Side-chain chemistry at a minibinder interface with NikO

This site on NikO, a bacterial ATP-binding protein involved in nickel import, mixed greasy side chains with charged and polar ones. A 66-residue helical minibinder had to cover the former without stripping water from the latter and leaving them unpartnered.

Target sequence: MIKVDNLAYQYETQCVLDKLSFEVKAGEKVVLLGNNGSGKSTLLRILAGLYFGEGNYFYKDQLITKKSVGKTFRKEIGILFQNPETMMFNPTVYDEIAFGLREFDVENVDERVHAIAEKFHLTHHLQSSPLKLSGGEKQKVMLCAILVLEPQFLLLDEPTANMDPKTTGWFVDLLSEMNITTLISTHNISLAYELGDRALVLNDKHQLIYNGEIEALMKDKKILIEGNLLHLHAHKHKDFQHSHYHMHHF

Starting binder: MTEAERREARKAALRARMIALFRQKRGAENRTDIYYDLLILLQMRYAAETQGQLDEVERQLEELER

Co-folded model of the target and the binder:
Amino acid sequence: MIKVDNLAYQYETQCVLDKLSFEVKAGEKVVLLGNNGSGKSTLLRILAGLYFGEGNYFYKDQLITKKSVGKTFRKEIGILFQNPETMMFNPTVYDEIAFGLREFDVENVDERVHAIAEKFHLTHHLQSSPLKLSGGEKQKVMLCAILVLEPQFLLLDEPTANMDPKTTGWFVDLLSEMNITTLISTHNISLAYELGDRALVLNDKHQLIYNGEIEALMKDKKILIEGNLLHLHAHKHKDFQHSHYHMHHF
Amino acid sequence: MTEAERREARKAALRARMIALFRQKRGAENRTDIYYDLLILLQMRYAAETQGQLDEVERQLEELER
């Protein structure tokens, strides 16, 4: 699905991504882990064709550049930002969900909008202003707007950060039902098993320090600490020193 | 007004201009390209912590408005 080769990005004079190389195969659900500020959101924006860095990014074997990105790429790639208000332009929920369908000349707009709104329990809100909804409802609206286009590659930036436990459970179930190649960023290691099968870990030096199975990652305390995914509590024992790890709760 | 309150007021004004541009371009052939450029500007606006960063957002918005 995608290949990234020595991808680097700087904002003004500051390094944000330091020569990342990795692949995501079709059908994979990959979790992008790291502390806030490690470059996760910037990486997702580059993969969505919103930012353009140094190095190479290939989507379905096509090199993606500012000049080569076009409507086909835009239609196939969905990105959800952490704050849905940064994506909302339309006066009603209906129009927000319908926007992409209209722009890409997809048929049966009204049927598609109503079908996905019913699935997400948003039918009552279709004529409402999206900005007057709760944060959770706003995020569901933007998910509808993305998913109604049936994207081939889904990019989710901290999608659970503002969700309560019920909504998080609903979202995890939704993802498990979908058969879409997905890259999901989070700093919450406890959700990694539920969100995907592989992990990419960024450190605070903006480097890719892990690319592999989530199960193996959970056994690698050195990588988890370098990725700022765990706190380390040191306890001394008779025979050897043990480390205890605690996850942060929000 | 505090500096933070001035920044938030400016952010709101910039967002309103972005929405107005999006509405002005209804039916335009390049509306999809404008939409993605505006997504970038909305993200930059949201993340901005200084007036200088907002100056850059506004400069790019002015280019799209031409």
């Amino acid at each position: 699905m995608i290949k990234v080769d020595n991808l680097a990005y700087q904002y003004e004079t500051q390094c944000v991504l330091d020569k990342l190389s990795f692949e995501v195969k079709a059908g994979e659900k990959v979790v992008l882990l790291g502390n806030n500020g490690s470059g996760k959101s910037t990486l997702l924006r580059i993969l969505a064709g919103l930012y353009f860095g140094e190095g190479n990014y290939f989507y379905k074997d096509q090199l993606i550049t500012k000049k080569s990105v076009g409507k086909t790429f835009r239609k196939e790639i969905g990105i959800l930002f952490q704050n849905p208000e940064t994506m909302m332009f339309n006066p009603t929920v209906y129009d927000e969900i319908a926007f992409g369908l209209r722009e890409f000349d997809v048929e049966n707009v009204d049927e598609r909008v109503h079908a996905i709104a019913e699935k997400f329990h948003l039918t009552h809100h279709l004529q409402s202003s999206p900005l007057k909804l709760s944060g959770g409802e706003k995020q569901k609206v933007m998910l509808c707007a993305i998913l109604v286009l049936e994207p081939q590659f889904l990019l989710l930036d901290e999608p659970t950060a503002n969700m309560d436990p019920k909504t998080t459970g609903w979202f995890v179930d939704l993802l498990s039902e979908m058969n879409i190649t997905t890259l999901i960023s989070t700093h919450n290691i406890s959700l990694a098993y539920e969100l995907g099968d592989r992990a990419l870990v960024l450190n605070d030096k903006h480097q890719l320090i892990y690319n592999g199975e989530i199960e193996a990652l959970m056994k690698d305390k050195k990588i988890l600490i370098e990725g700022n995914l765990l706190h380390l509590h040191a306890h001394k024992h008779k025979d050897f020193q043990h480390s205890h790890y605690h996850m942060h709760h929000f | 007004m505090t500096e933070a309150e001035r920044r938030e007021a400016r952010k709101a004004a910039l967002r309103a201009r972005m929405i107005a541009l999006f509405r002005q371009k209804r039916g335009a052939e390049n509306r999809t390209d404008i939409y993605y450029d505006l997504l970038i500007l909305l993200q930059m606006r949201y993340a901005a912590e200084t007036q200088g960063q907002l100056d850059e957002v506004e400069r790019q918005l002015e280019e799209l408005e031409r």

The binder's first two helices met hydrophobic target residues such as Phe81, Phe89 and Phe99, alongside the charged Arg45, Arg74 and Glu103. All structures and outcomes here were computed, and none was confirmed by experiment. Each round added mutations to the template, the best design so far.

Round 1. The variant with phenylalanine in place of Ile19 and arginine in place of Tyr35 was modelled as a weaker binder. Tyr35 had rested against target Phe89 and Phe99, while Ile19 grazed Phe89. No reliable binding arrangement emerged, so the cost of bringing a charge to these rings could only be inferred.

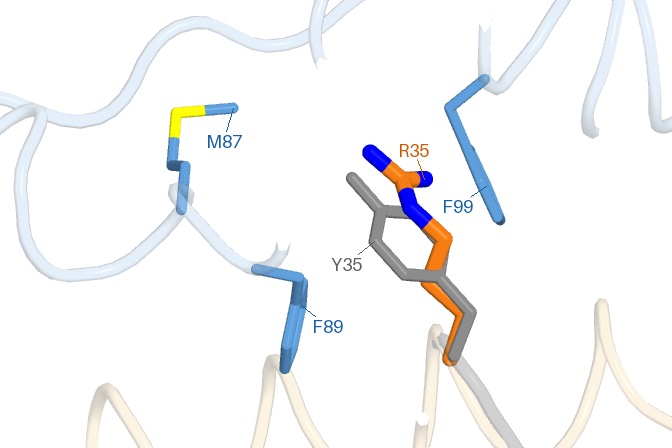
Arginine in place of binder Tyr35 near target Met87, Phe89 and Phe99, with the old side chain gray, the new one orange and target residues blue. These views use one predicted model apiece and draw its polar contacts as dashes; the text follows the consensus of the predictions, so the two can differ.

Round 2. Leucine in place of both Phe22 and Tyr35 weakened the predicted interaction. Both rings had lain against target Phe89 and Phe99, and the variant could not be placed with confidence. Leucine is hydrophobic too, which suggested that ring size or shape mattered at one position or both.

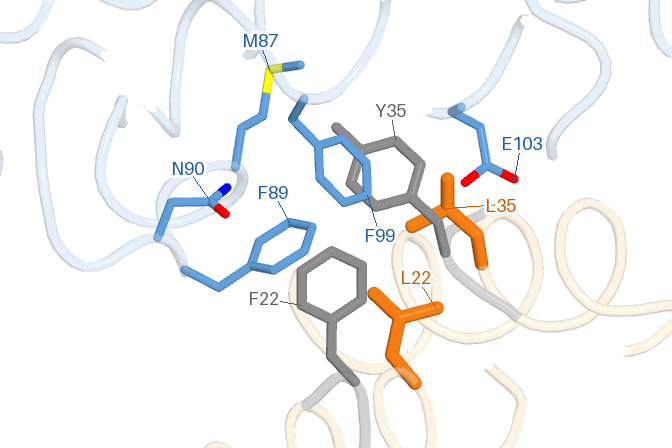
Leucine in place of binder Phe22 and Tyr35, near target Phe89 and Phe99.

Round 3. With phenylalanine in place of Arg31 and arginine in place of Ile40, predicted binding improved greatly. Position 31 traded a salt bridge with target Glu103 for packing against Phe99, plausibly extending the aromatic cluster. Arg40 kept isoleucine's contacts with target Leu50 and Tyr51, and hydrogen bonds appeared elsewhere to target Thr86, Asn90 and Glu103. Both mutations entered the template, their contributions unseparated.

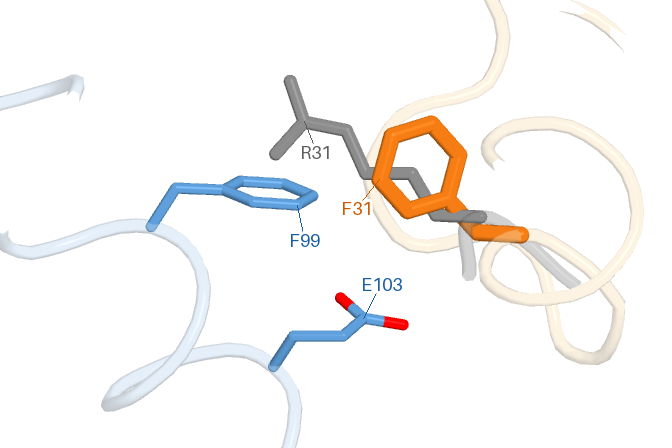
Phenylalanine in place of binder Arg31, near target Phe99 and Glu103.

Round 4. Isoleucine in place of Phe22 and serine in place of Thr32 destabilized the modelled complex. Ile22 reached target Phe89 but no longer Asn90 or Phe99, and Ser32 hydrogen-bonded to target Arg74 instead of Glu103. Binder Leu38 and Leu42 also lost their hold on Phe89. The lost packing apparently outweighed new contacts from binder Arg23 and Arg26.

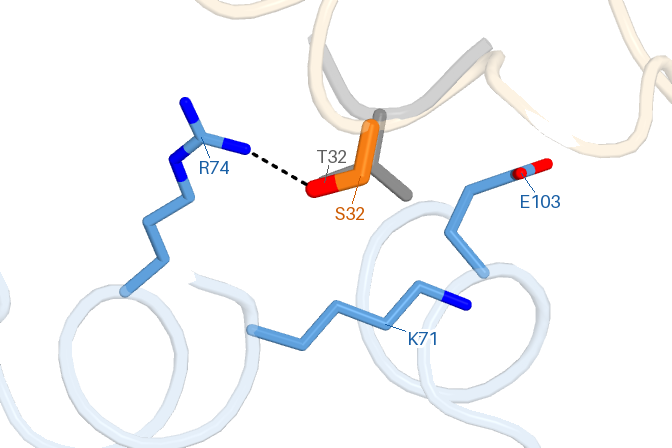
Serine in place of binder Thr32, near target Lys71, Arg74 and Glu103.

Round 5. With tyrosine in place of Phe22 and glutamate in place of Arg40, the variant was modelled as a much weaker binder. Tyr22 preserved the ring's packing and added a hydrogen bond to target Asn90. Glu40 touched target Tyr51 but lost Leu50, while binder Met44 and Gln53 also lost contacts. The shorter, acidic side chain seemed the likelier cause.

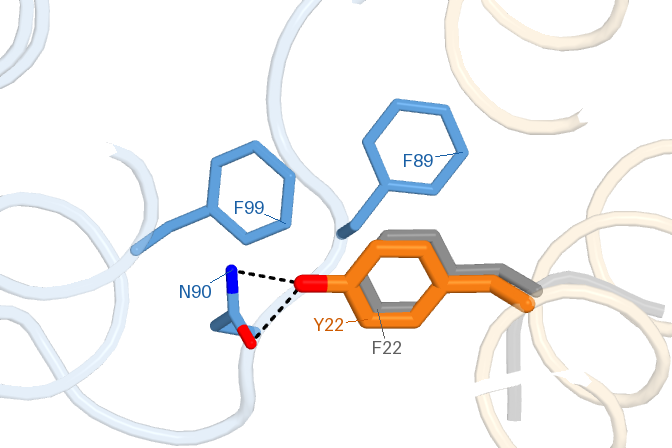
Tyrosine in place of binder Phe22, near target Phe89, Asn90 and Phe99.

Round 6. Leucine in place of Phe22 and alanine in place of Tyr36 sharply weakened the predicted interaction. Phe22 had covered target Phe89, Asn90 and Phe99, and Tyr36 had leaned on target Arg74. Removing both rings probably sacrificed too much surface, although no dependable structure was available to show it.

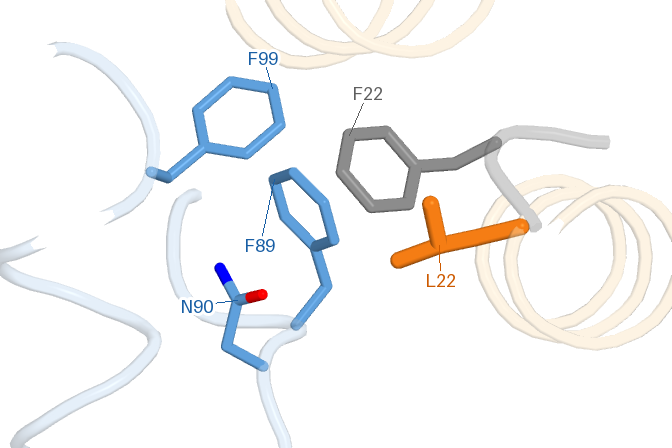
Leucine in place of binder Phe22, near target Phe89, Asn90 and Phe99.

Round 7. With phenylalanine in place of Tyr36 and glutamate in place of Arg40, predicted binding deteriorated severely. One mutation removed a hydroxyl from the ring beside target Arg74, and the other reversed a charge beside target Leu50 and Tyr51. The reversal was the larger chemical change, but the binder's placement was too uncertain to assign blame.

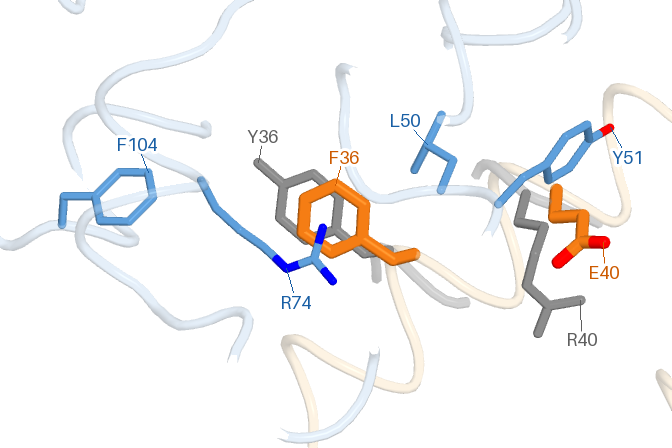
Phenylalanine in place of binder Tyr36 and glutamate in place of Arg40, near target Leu50, Tyr51 and Arg74.

Round 8. Leucine in place of Thr32 and aspartate in place of Gln43 stabilized the modelled complex. Leu32 gave up hydrogen bonding to target Glu103, kept Lys71 and gained Phe104, a natural partner for a greasy side chain. Gln43 had hydrogen-bonded to target Arg45 and Thr86, whereas Asp43 formed a salt bridge with Arg45 and a hydrogen bond to Tyr51. Either match could have helped, and both mutations were carried forward.

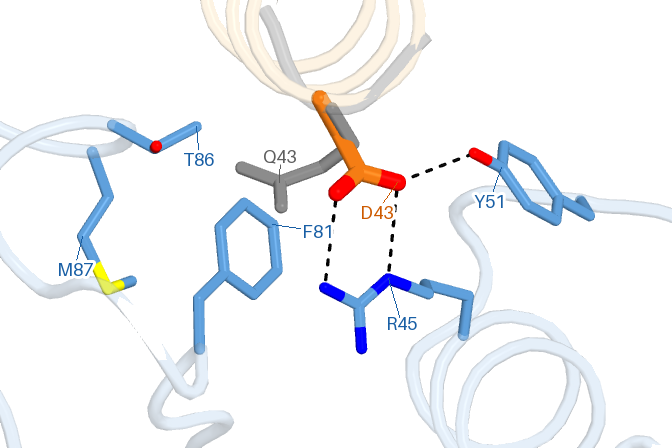
Aspartate in place of binder Gln43, near target Arg45, Tyr51, Phe81 and Thr86.

Round 9. The variant with tryptophan in place of Ile19 and leucine in place of Arg40 was predicted to bind far more weakly. The positions kept their respective target partners, Phe89 and Tyr51, but binder Leu39 lost target Leu50 and binder Gln53 lost target Tyr11. Tryptophan's bulk may have shifted the helices, or arginine's length and charge may have been missed.

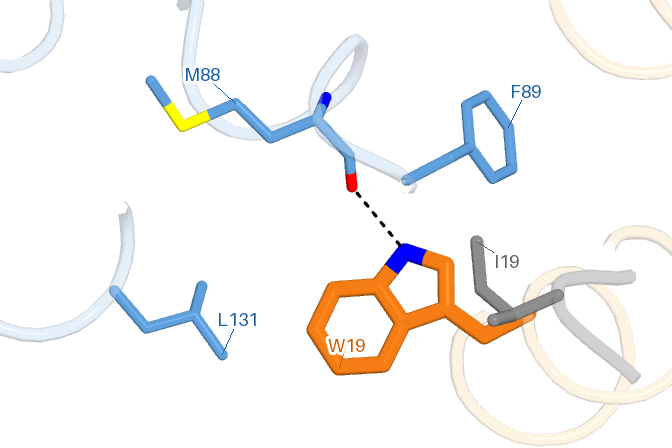
Tryptophan in place of binder Ile19, near target Met88, Phe89 and Leu131.

Round 10. Phenylalanine in place of Leu32 and isoleucine in place of Met44 weakened the computed interaction. Phe32 retained target Lys71 and Phe104 and added Arg74. However, Ile44 only brushed target Tyr51, where methionine had packed, and binder Gln53 lost target Tyr11. Branched isoleucine perhaps lacked methionine's flexible reach.

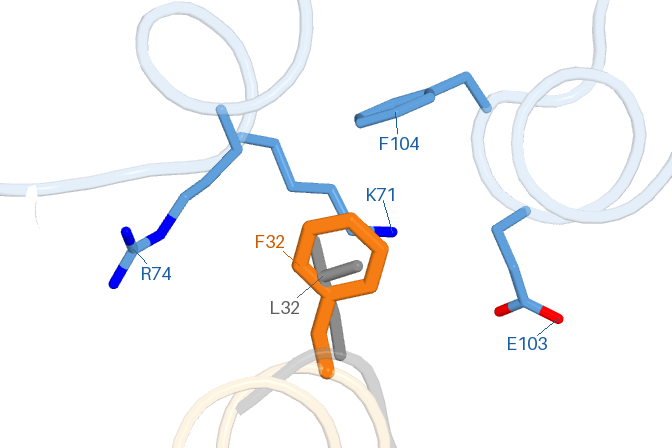
Phenylalanine in place of binder Leu32, near target Lys71, Arg74 and Phe104.

Round 11. With methionine in place of Arg15 and serine in place of Arg26, predicted binding fell steeply. Arg15 had donated a hydrogen bond to the backbone of target Met88, which methionine's side chain cannot do, and binder Ile19 also lost its packing against target Phe89. Arg26, in a loop, had merely skimmed target Asn90, and serine made no lasting contact, so position 15 seemed more consequential.

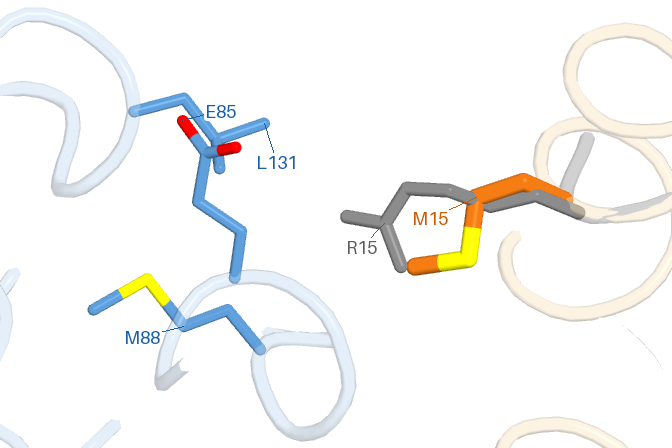
Methionine in place of binder Arg15, near target Glu85, Met88 and Leu131.

Round 12. Tyrosine in place of Arg23 and lysine in place of Leu39 strongly destabilized the modelled complex. Position 23, previously without a steady partner, gained a hydrogen bond to the backbone of target Phe89. But Leu39 had nestled among target Leu50, Phe81 and Met87, and lysine kept only Met87. Its charge probably suited that hydrophobic patch poorly.

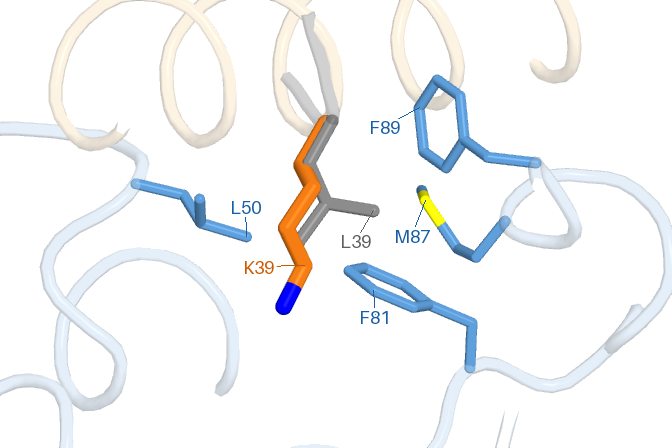
Lysine in place of binder Leu39, near target Leu50, Phe81 and Met87.

Round 13. The variant with valine in place of Ile19 and methionine in place of Leu42 was modelled as a stronger binder and became the template. Val19 touched target Phe89 more lightly than isoleucine had, and Met42 kept leucine's partners, target Thr86 and Phe89. These contacts did not explain the gain.

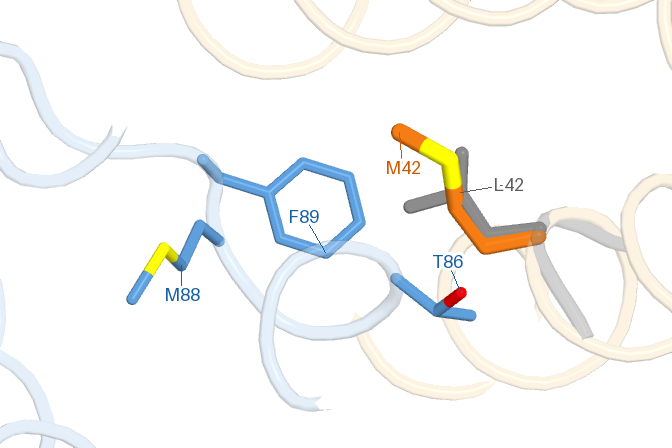
Methionine in place of binder Leu42, near target Thr86, Met88 and Phe89.

Round 14. Alanine in place of Leu38 and tyrosine in place of Arg40 weakened the predicted interaction. The positions still met target Phe89 and Tyr51, respectively, and binder Val19 and Met44 even gained packing. The contacts thus offered no clear cause, though alanine's smaller surface or the missing positive charge could have mattered.

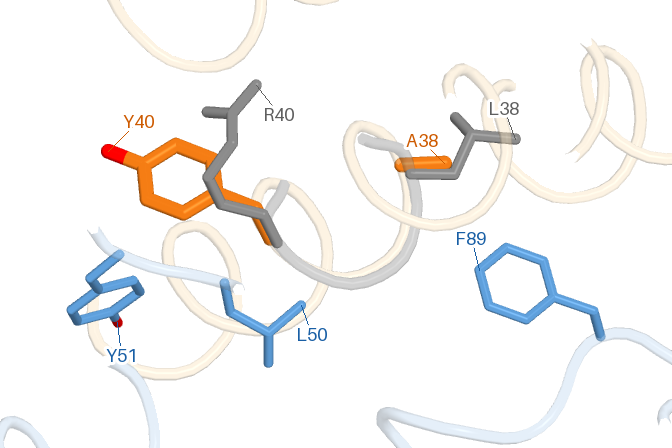
Alanine in place of binder Leu38 and tyrosine in place of Arg40, near target Leu50, Tyr51 and Phe89.

Round 15. With tyrosine in place of Phe22 and glutamate in place of Arg40, now on the newer template, predicted binding deteriorated. Tyr22 again added a hydrogen bond to target Asn90, and Glu40 stayed against target Tyr51, so no lost contact accounted for the result. The penalty was milder than in round 5, suggesting that the pair's cost depended on its surroundings.

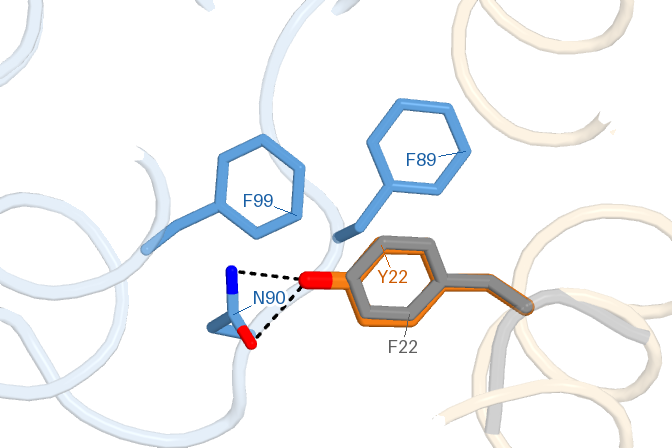
Tyrosine in place of binder Phe22, near target Phe89, Asn90 and Phe99.

The best design came from round 13 and carried Val19, Phe31, Leu32, Arg40, Met42 and Asp43. Its interface was confidently modelled, and its predicted binding was far better than that of the start.

Final binder: MTEAERREARKAALRARMVALFRQKRGAENFLDIYYDLLRLMDMRYAAETQGQLDEVERQLEELER

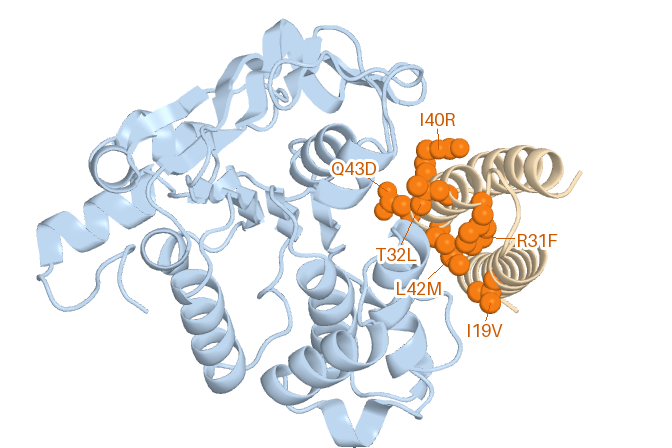
The final complex, with the target pale blue, the binder pale orange and side chains that differ from the start as orange spheres.

The predictions favored aromatic rings at binder positions 22, 31 and 35 over the target's Phe89 and Phe99 patch, supported by hydrophobic side chains at 32, 38, 39 and 42. Among polar contacts, they favored binder Arg15 reaching the backbone of target Met88, and binder Asp43 facing target Arg45. Every variant that replaced binder Arg40, beside target Tyr51, fared worse, although its contacts did not reveal why.

They disfavored designs that traded the rings at 22, 35 or 36 for aliphatic side chains, put charge at 35 or 39, or enlarged position 19, and an added hydrogen bond was no guarantee of improvement. Because mutations always came in pairs, each single-position preference remained an inference.